Side-chain swaps in a minibinder against collagen XXVII

The target was the laminin G-like domain of the collagen alpha-1(XXVII) chain from Rattus norvegicus.

Target sequence: PSGFIFTQRAKLQAPTTNVLPTTLGRELALVLSLCSHRVNHAFLFAIRSRKHRLQLGLQFLPGRTLVHLGPRQSVAFDLDVHDGRWHHLALELRGRTVTLVTACGQHRVPVPLPSRRDSMLDPQGSFLLGKMNPRAVQFEGALCQFSIHPVAQVAHNYCAHLRERC

Starting binder sequence: MSKELKKAKEKYLDINDDRLEYRTSGDNSPAMKAKIKRLEKELIKIQKKHFPDDPPPFFEDDDN

Co-folded model of the target and the binder:
């Protein structure tokens, strides 16, 4: 089966409640399988409040990947998805730690949140796939797996959740 | 939280929203880079003045 292909014209936005659990401060697992086709600073996805405040987002930079946990908090990983290869990974949010999980659970990089935060996803907010707002640059690439799970334990064995082929 | 702190938090959030919008606009001109840097300095100023117990803001490296 093939995954989704994102081009410069792709647009996807939906109310947050149709896509995601209602609390940001609780645990989550994000399972991804993707290949970037253009080096840029695009967000793979963004969740914004009704006032357009960033609540959760994943941004791919040259040489780094940032997980945004609000407008005042982010954590960085030395993960470069702009190398032309497929990347299969999970991100675990549990407690005050964000963990990058690769190699089907064999490699884990935990990064503590810089400060305590209490955040809830705004039920009247929106989910944007491929960009952080309508005018931002678009993530361009193939997206074979993109799922958000309310149980962080899914990140431990994320390879069981990957699609077999794109 | 006091009214002063609430106003400072909202100002911080407004500035950071603008910074992110500009950062992800695809415009890499020197003028845009300068605008982003000015916003980053203002975020640091607000954090130091009103929220000194919070960690300093984290900013992405600039592209060349």
């Amino acid at each position: 089966p093939s995954g989704f292909i994102f081009t410069q014209r792709a647009k996807l936005q939906a109310p947050t409640t149709n896509v995601l659990p209602t609390t940001l401060g609780r645990e989550l697992a994000l399972v991804l399988s993707l290949c970037s086709h253009r080096v840029n600073h695009a967000f793979l996805f963004a969740i914004r409040s009704r006032k357009h405040r960033l609540q959760l987002g994943l941004q791919f930079l040259p040489g780094r990947t940032l997980v945004h946990l609000g407008p005042r908090q982010s954590v960085a990983f030395d993960l470069d998805v702009h190398d032309g290869r497929w990347h299969h990974l999970a991100l675990e949010l549990r407690g005050r730690t964000v963990t990058l999980v690769t190699a089907c659970g064999q490699h884990r990089v935990p990064v503590p949140l810089p400060s305590r935060r209490d955040s809830m996803l705004d039920p009247q907010g929106s989910f944007l796939l491929g960009k952080m707002n309508p005018r931002a640059v678009q993530f361009e690439g193939a997206l074979c797996q993109f799922s958000i799970h309310p149980v962080a334990q899914v990140a431990h064995n994320y390879c069981a959740h990957l699609r077999e082929r794109c | 939280m006091s009214k002063e702190l609430k106003k400072a938090k909202e100002k911080y959030l407004d500035i950071n929203d603008d910074r992110l919008e500009y950062r992800t606009s695809g415009d890499n001109s020197p003028a845009m880079k300068a605008k982003i840097k000015r916003l980053e300095k203002e975020l640091i100023k607000i954090q130091k003045k009103h929220f000194p117990d919070d960690p300093p803001p984290f900013f992405e490296d600039d592209d060349n």

All structures and binding outcomes described here were computed, not measured.

1. The p.Leu13Asp variant was predicted to engage the target more strongly than the starting binder did. Leu13, in the binder's first helix, had rested against target Arg53, Pro71 and Arg72. Aspartate stayed against Arg53 and Pro71, added a backbone hydrogen bond to Arg53 and formed a salt bridge with Arg72. Meanwhile, binder Asp54 lost its bridge to Arg72, and binder Lys9 brought a like charge close to it. On balance, an acid probably suited this arginine-rich loop surface better than a hydrocarbon. This variant became the baseline for further swaps.

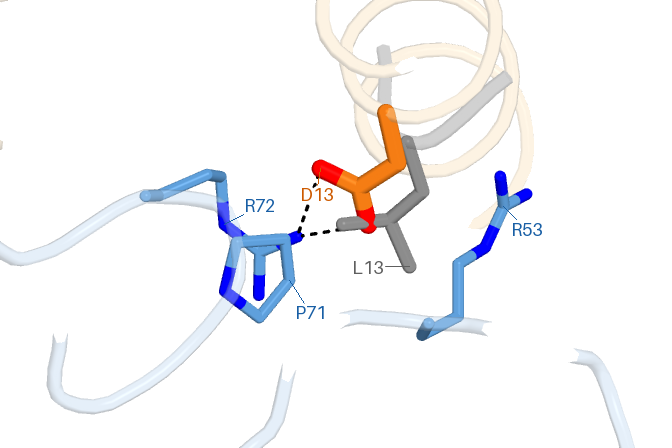
The p.Leu13Asp swap, with the old side chain in gray, the new one in orange, and target Arg53, Pro71 and Arg72 in blue. Dashes in these pictures mark polar contacts in a single prediction; the discussion ignores those that don't recur across predictions.

2. The computed change in binding for p.Thr24Trp was a large decrease. Thr24, in the binder's first helix, had nestled against target Phe43 and Met132 while its backbone hydrogen-bonded to that of target Val137. The variant could not be placed reliably on the target, so its contacts were unknown. The indole ring was plausibly too bulky for a site where the two backbones met. Threonine was kept.

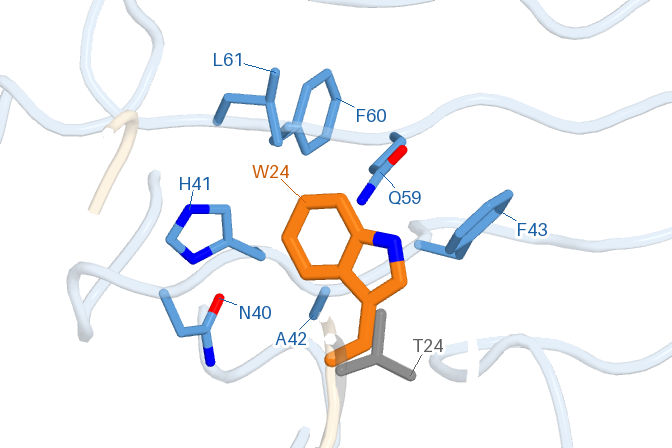
The p.Thr24Trp variant laid onto the baseline's pose, with target residues including His41, Phe43, Gln59 and Leu61.

3. With p.Phe58His, the binder's predicted affinity stayed about where it was. Phe58, in a binder loop, had lain across the target strand residues Leu66 and Ala76. The smaller, more polar histidine only grazed target Arg64, while binder Phe51 gained contact with target Arg72. Either the lost hydrophobic packing mattered little or the new contact offset it. The baseline retained Phe58.

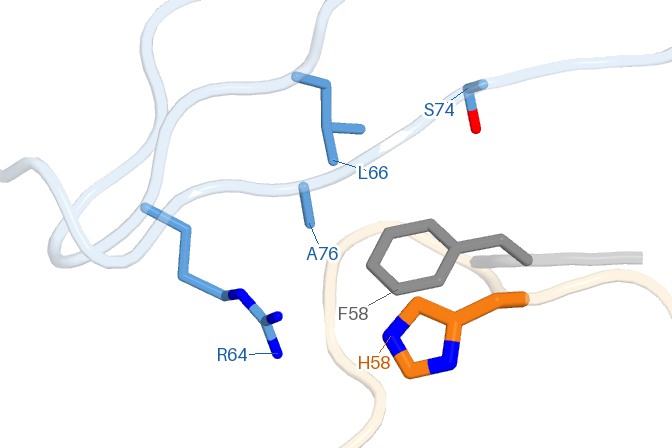
The p.Phe58His swap beside target Arg64, Leu66, Ser74 and Ala76.

4. Taken on its own, p.Thr24Ala appeared to disfavor predicted binding strongly. No trustworthy bound arrangement emerged for this variant. Alanine suits a helix well, but its methyl group probably could not fill the space that threonine occupied against target Phe43 and Met132. Together with the tryptophan result, this suggested a narrow size requirement at binder position 24. The swap was dropped.

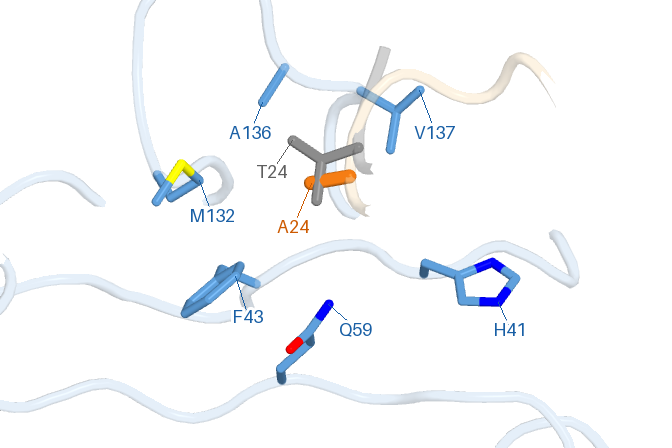
The p.Thr24Ala swap with target His41, Phe43, Gln59, Met132, Ala136 and Val137.

5. The p.Glu60Phe variant was modelled as engaging the target about as strongly as the baseline did. Glu60, in a binder loop, had leaned on target Leu61. Phenylalanine kept that contact and also reached target Arg64, Leu66 and Ala76. An aromatic ring was a reasonable match for this largely nonpolar strand surface, yet the wider contact brought no clear gain, and the contacts did not reveal why. Glu60 stayed.

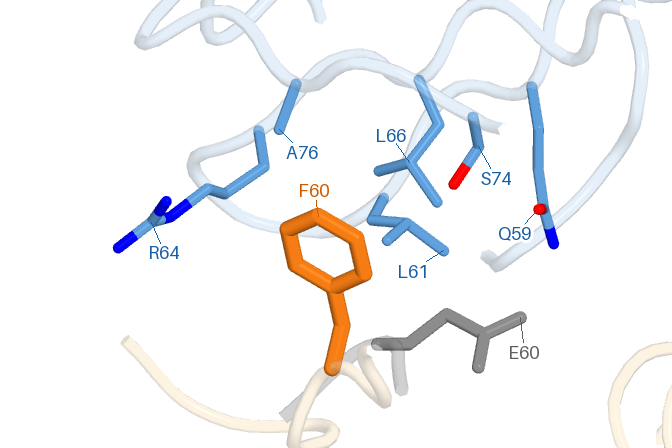
The p.Glu60Phe swap with target residues including Leu61, Arg64, Leu66 and Ala76.

6. For p.Thr24Val, essentially no change in binding was predicted. Valine preserved the backbone hydrogen bond with target Val137 and the packing against Phe43, and it touched target Ala136 in place of Met132. Valine has nearly the same branched shape as threonine but lacks the hydroxyl, so size and shape seemed to matter more here than polarity. The baseline kept threonine.

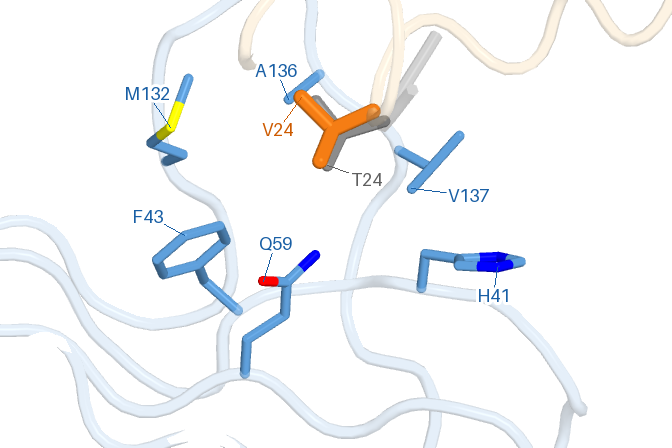
The p.Thr24Val swap with target residues including Phe43, Met132, Ala136 and Val137.

7. With p.Asp14Gln and p.Glu60Leu together, the binder's expected affinity fell. In the binder's first helix, the salt bridge from Asp14 to target Arg53 gave way to a hydrogen bond from neutral glutamine. In the loop, Leu60 touched target Leu61 as glutamate had. Loss of the charge pair was the more visible explanation, but neither swap was tested alone. Neither was carried forward.

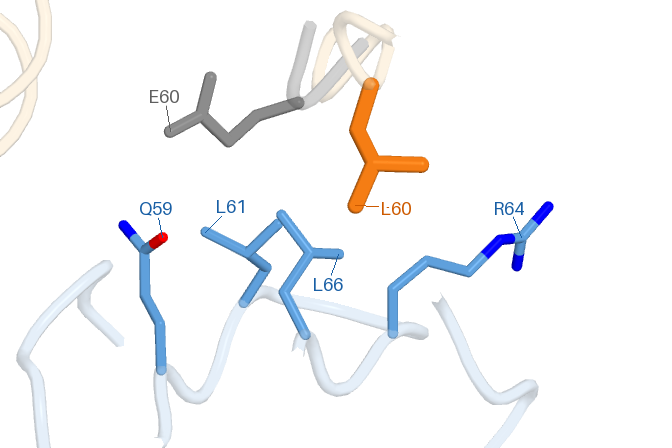
The p.Glu60Leu swap beside target Gln59, Leu61, Arg64 and Leu66.

8. Taken as a pair, p.Lys9Leu and p.Asp13Asn appeared to weaken computed binding greatly. Both lay in the binder's first helix, where Lys9 had sat near the like charge of target Arg72 and Asp13 had bridged to that arginine. The variant's position on the target was too uncertain to assign contacts. Asparagine resembles aspartate without the charge, so losing the acid was a plausible cause, although the leucine could also have contributed. Both swaps were discarded.

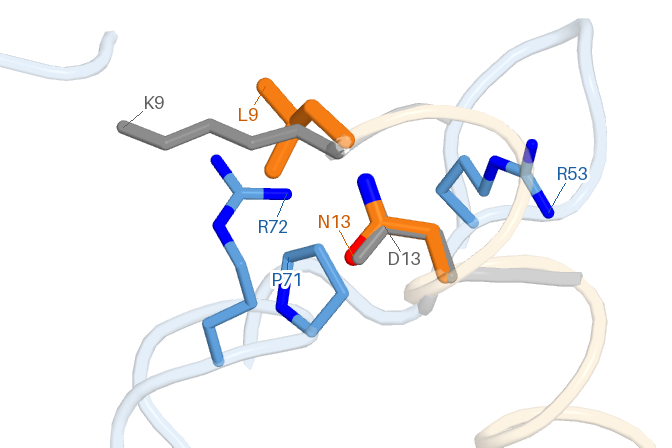
The p.Lys9Leu and p.Asp13Asn variant laid onto the baseline's pose, with target Arg53, Pro71 and Arg72.

9. The p.Glu60Thr variant was predicted to hold the target about as well as the baseline did. The shorter threonine only brushed target Leu61, against which glutamate had packed, and binder Phe51 came to rest on target Arg72. Glutamate's charge and reach therefore seemed dispensable at this loop position. The baseline was unchanged.

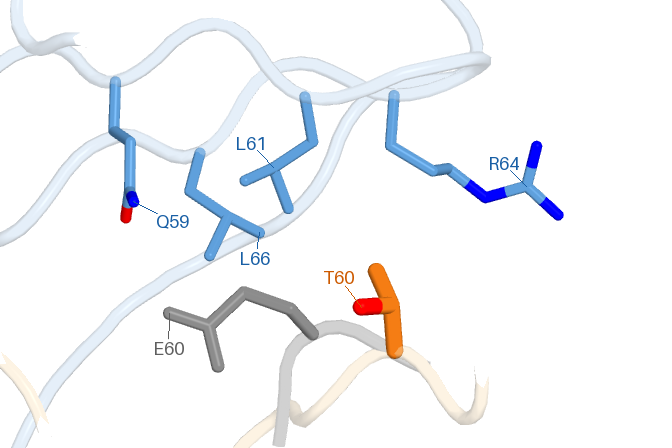
The p.Glu60Thr swap beside target Gln59, Leu61, Arg64 and Leu66.

10. The modelled effect of p.Asp13Tyr was a decrease in binding. Binder Asp13 had fitted against target Arg53 and Pro71 while pairing with Arg72; for tyrosine, no dependable bound structure was available. Leucine and tyrosine had now each fared worse than aspartate, which suggested that this site preferred a small acid to a larger neutral group. Asp13 was retained.

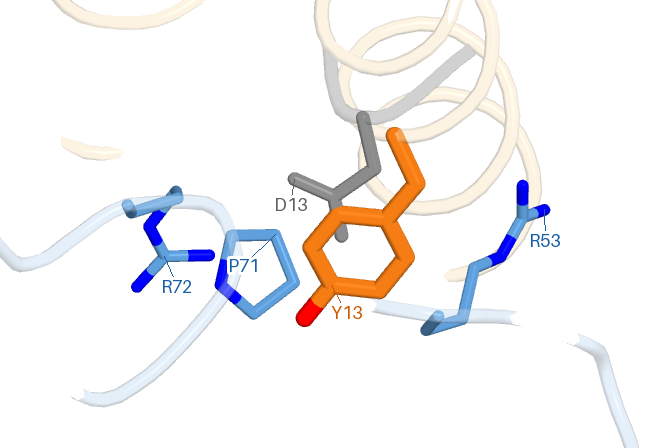
The p.Asp13Tyr swap with target Arg53, Pro71 and Arg72.

11. With p.Glu21Asp and p.Glu60Leu, predicted affinity dropped. Glu21, in the binder's first helix, had formed a salt bridge with target Arg135, and binder Glu60 had touched target Leu61. The new contacts could not be established. Aspartate keeps the charge but is a methylene shorter, so it may have reached Arg135 poorly. However, p.Glu60Leu was also present in variant 7 and could have contributed to both declines. Neither swap was kept.

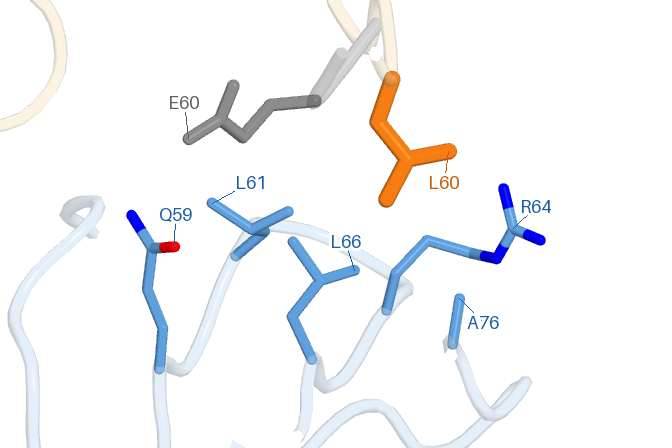
The p.Glu60Leu swap with target Gln59, Leu61, Arg64, Leu66 and Ala76.

12. Taken together, p.Tyr12Glu and p.Pro55Glu appeared to disfavor modelled binding. In the binder's first helix, Glu12 kept tyrosine's contact with target Arg72 and added a salt bridge to it. In the binder loop, Pro55 had rested on target Pro114, whereas Glu55 found no lasting partner. Binder Lys9 also came near the like charge of target Arg117, and binder Asn16 packed against target Pro71. Losing the aromatic ring, or proline's packing and rigidity, may have outweighed the new bridge. The pair was set aside.

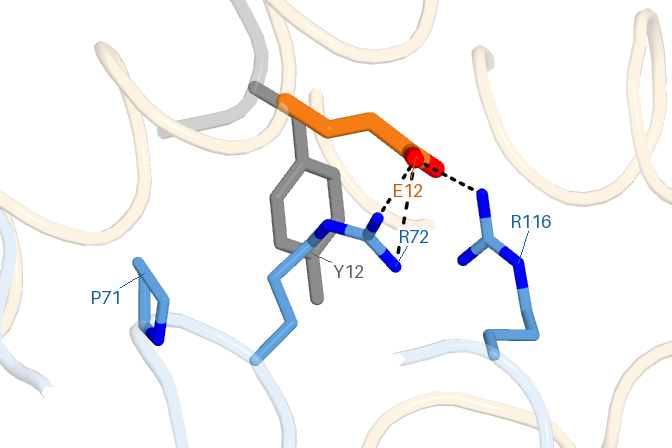
The p.Tyr12Glu swap beside target Pro71, Arg72 and Arg116.

13. The p.Asn16Ile variant was expected to engage the target about as strongly as the baseline did. Asn16, in the binder's first helix, had hydrogen-bonded to the backbone of target Pro71, and isoleucine packed against that proline instead. A polar contact had apparently been traded for a nonpolar one of similar worth. Asparagine remained.

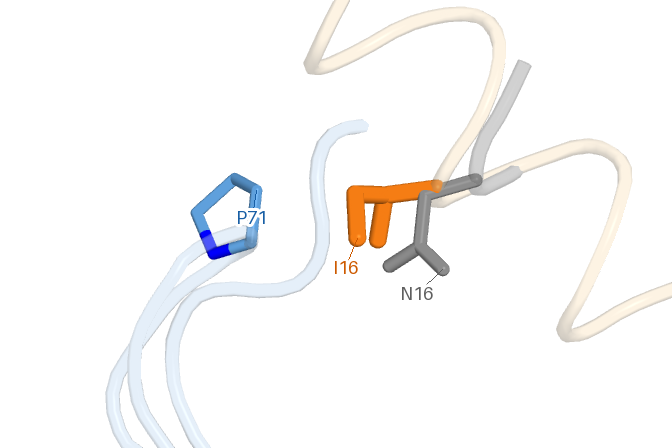
The p.Asn16Ile swap beside target Pro71.

14. The computed change in binding for p.Ile44Thr with p.Glu60Tyr was an increase. Position 44, in the binder's second helix, had no persistent target contact before or after. Where binder Glu60 had touched only target Leu61, Tyr60 lay against His41, Leu61, Pro62 and Arg64 and hydrogen-bonded to the Pro62 backbone. Binder Asp13 and Phe51 also gained packing against target Arg72, as did binder Arg23 against target His41. Since phenylalanine at position 60 had been neutral, tyrosine's hydroxyl offered a plausible explanation, but an indirect effect of Thr44 could not be excluded. Both swaps entered the baseline.

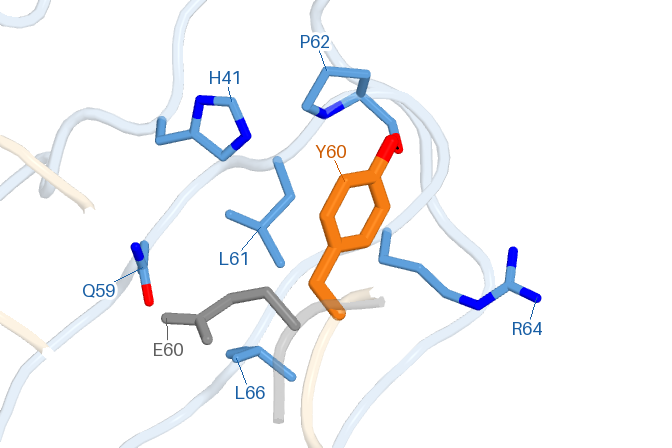
The p.Glu60Tyr swap with target residues including His41, Leu61, Pro62 and Arg64.

15. With p.Arg23Gln, the binder's predicted affinity rose. Arg23, in the binder's first helix, had leaned on target His41. Gln23 made a backbone hydrogen bond to His41 and a hydrogen bond to target Gln59. Elsewhere, binder Asp62 lost its hydrogen bond to His41, and binder Asp13 lost its packing against target Arg72. A shorter, neutral amide probably fitted this polar site better, and shedding a positive charge may have helped against an arginine-rich face. This variant became the baseline.

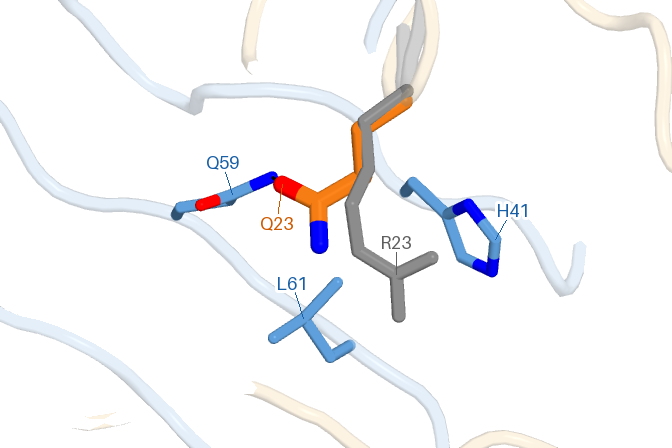
The p.Arg23Gln swap beside target His41, Gln59 and Leu61.

16. Taken on its own, p.Lys9Gln appeared to be neutral for predicted binding. Binder Lys9 had touched target Arg72 despite their like charges, and glutamine hydrogen-bonded to it instead. That arginine's salt bridge also passed from binder Asp13 to binder Asp54, so gains and losses may have cancelled. The result hinted, too, that Asp13 owed its advantage over leucine to more than that bridge. The swap was not adopted.

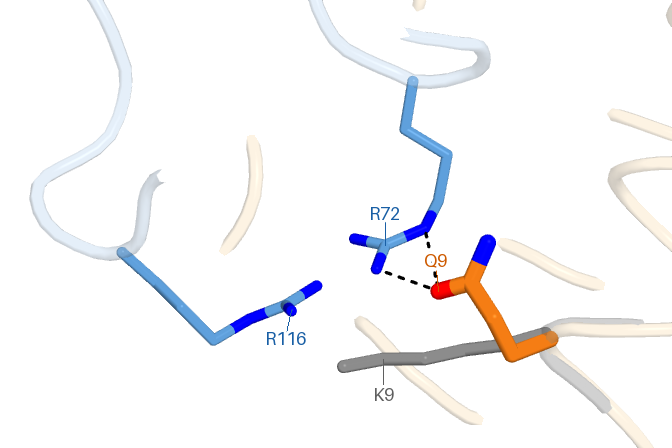
The p.Lys9Gln swap beside target Arg72 and Arg116.

The best design overall was variant 15, which carried p.Leu13Asp, p.Arg23Gln, p.Ile44Thr and p.Glu60Tyr. It was predicted to bind far better than the starting design, and its interface was modelled with confidence.

Final binder sequence: MSKELKKAKEKYDDINDDRLEYQTSGDNSPAMKAKIKRLEKELTKIQKKHFPDDPPPFFYDDDN

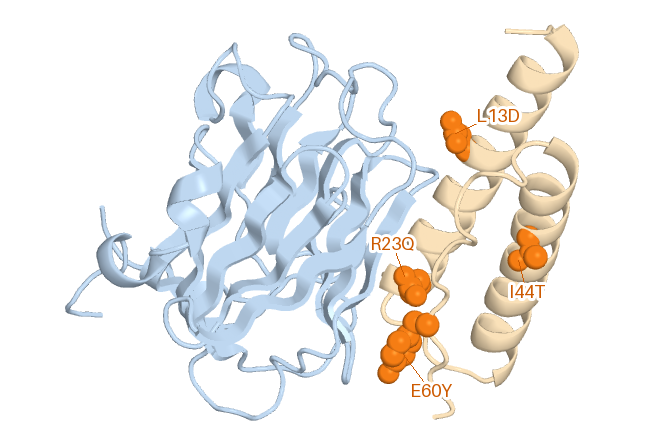
The whole final complex, with the target in pale blue, the binder in pale orange, and side chains that differ from the start as orange spheres.

Against this target, the predictions favored a first helix that presented acids to arginines. Binder Asp13 paired with target Arg72, Asp14 and Asp17 with target Arg53, and Glu21 with target Arg135. The evidence was firmest for aspartate at position 13, since positions 14 and 21 changed only in paired swaps and position 17 was never varied. Farther along the helix, the predictions favored glutamine at 23, facing target His41 and Gln59, and a small branched residue, threonine or valine, at 24 against target Phe43.

In the binder's loop, tyrosine at 60 was favored beside target Leu61, Pro62 and Arg64, although it was only ever tested with Thr44. Binder positions 9, 16 and 58 each tolerated a single swap with little predicted effect. The clearest things to avoid were a much larger or smaller side chain at 24 and a neutral one at 13. With less certainty, the predictions also argued against neutralizing Asp14, shortening Glu21, placing leucine at 60, or exchanging Tyr12 and Pro55 for glutamates.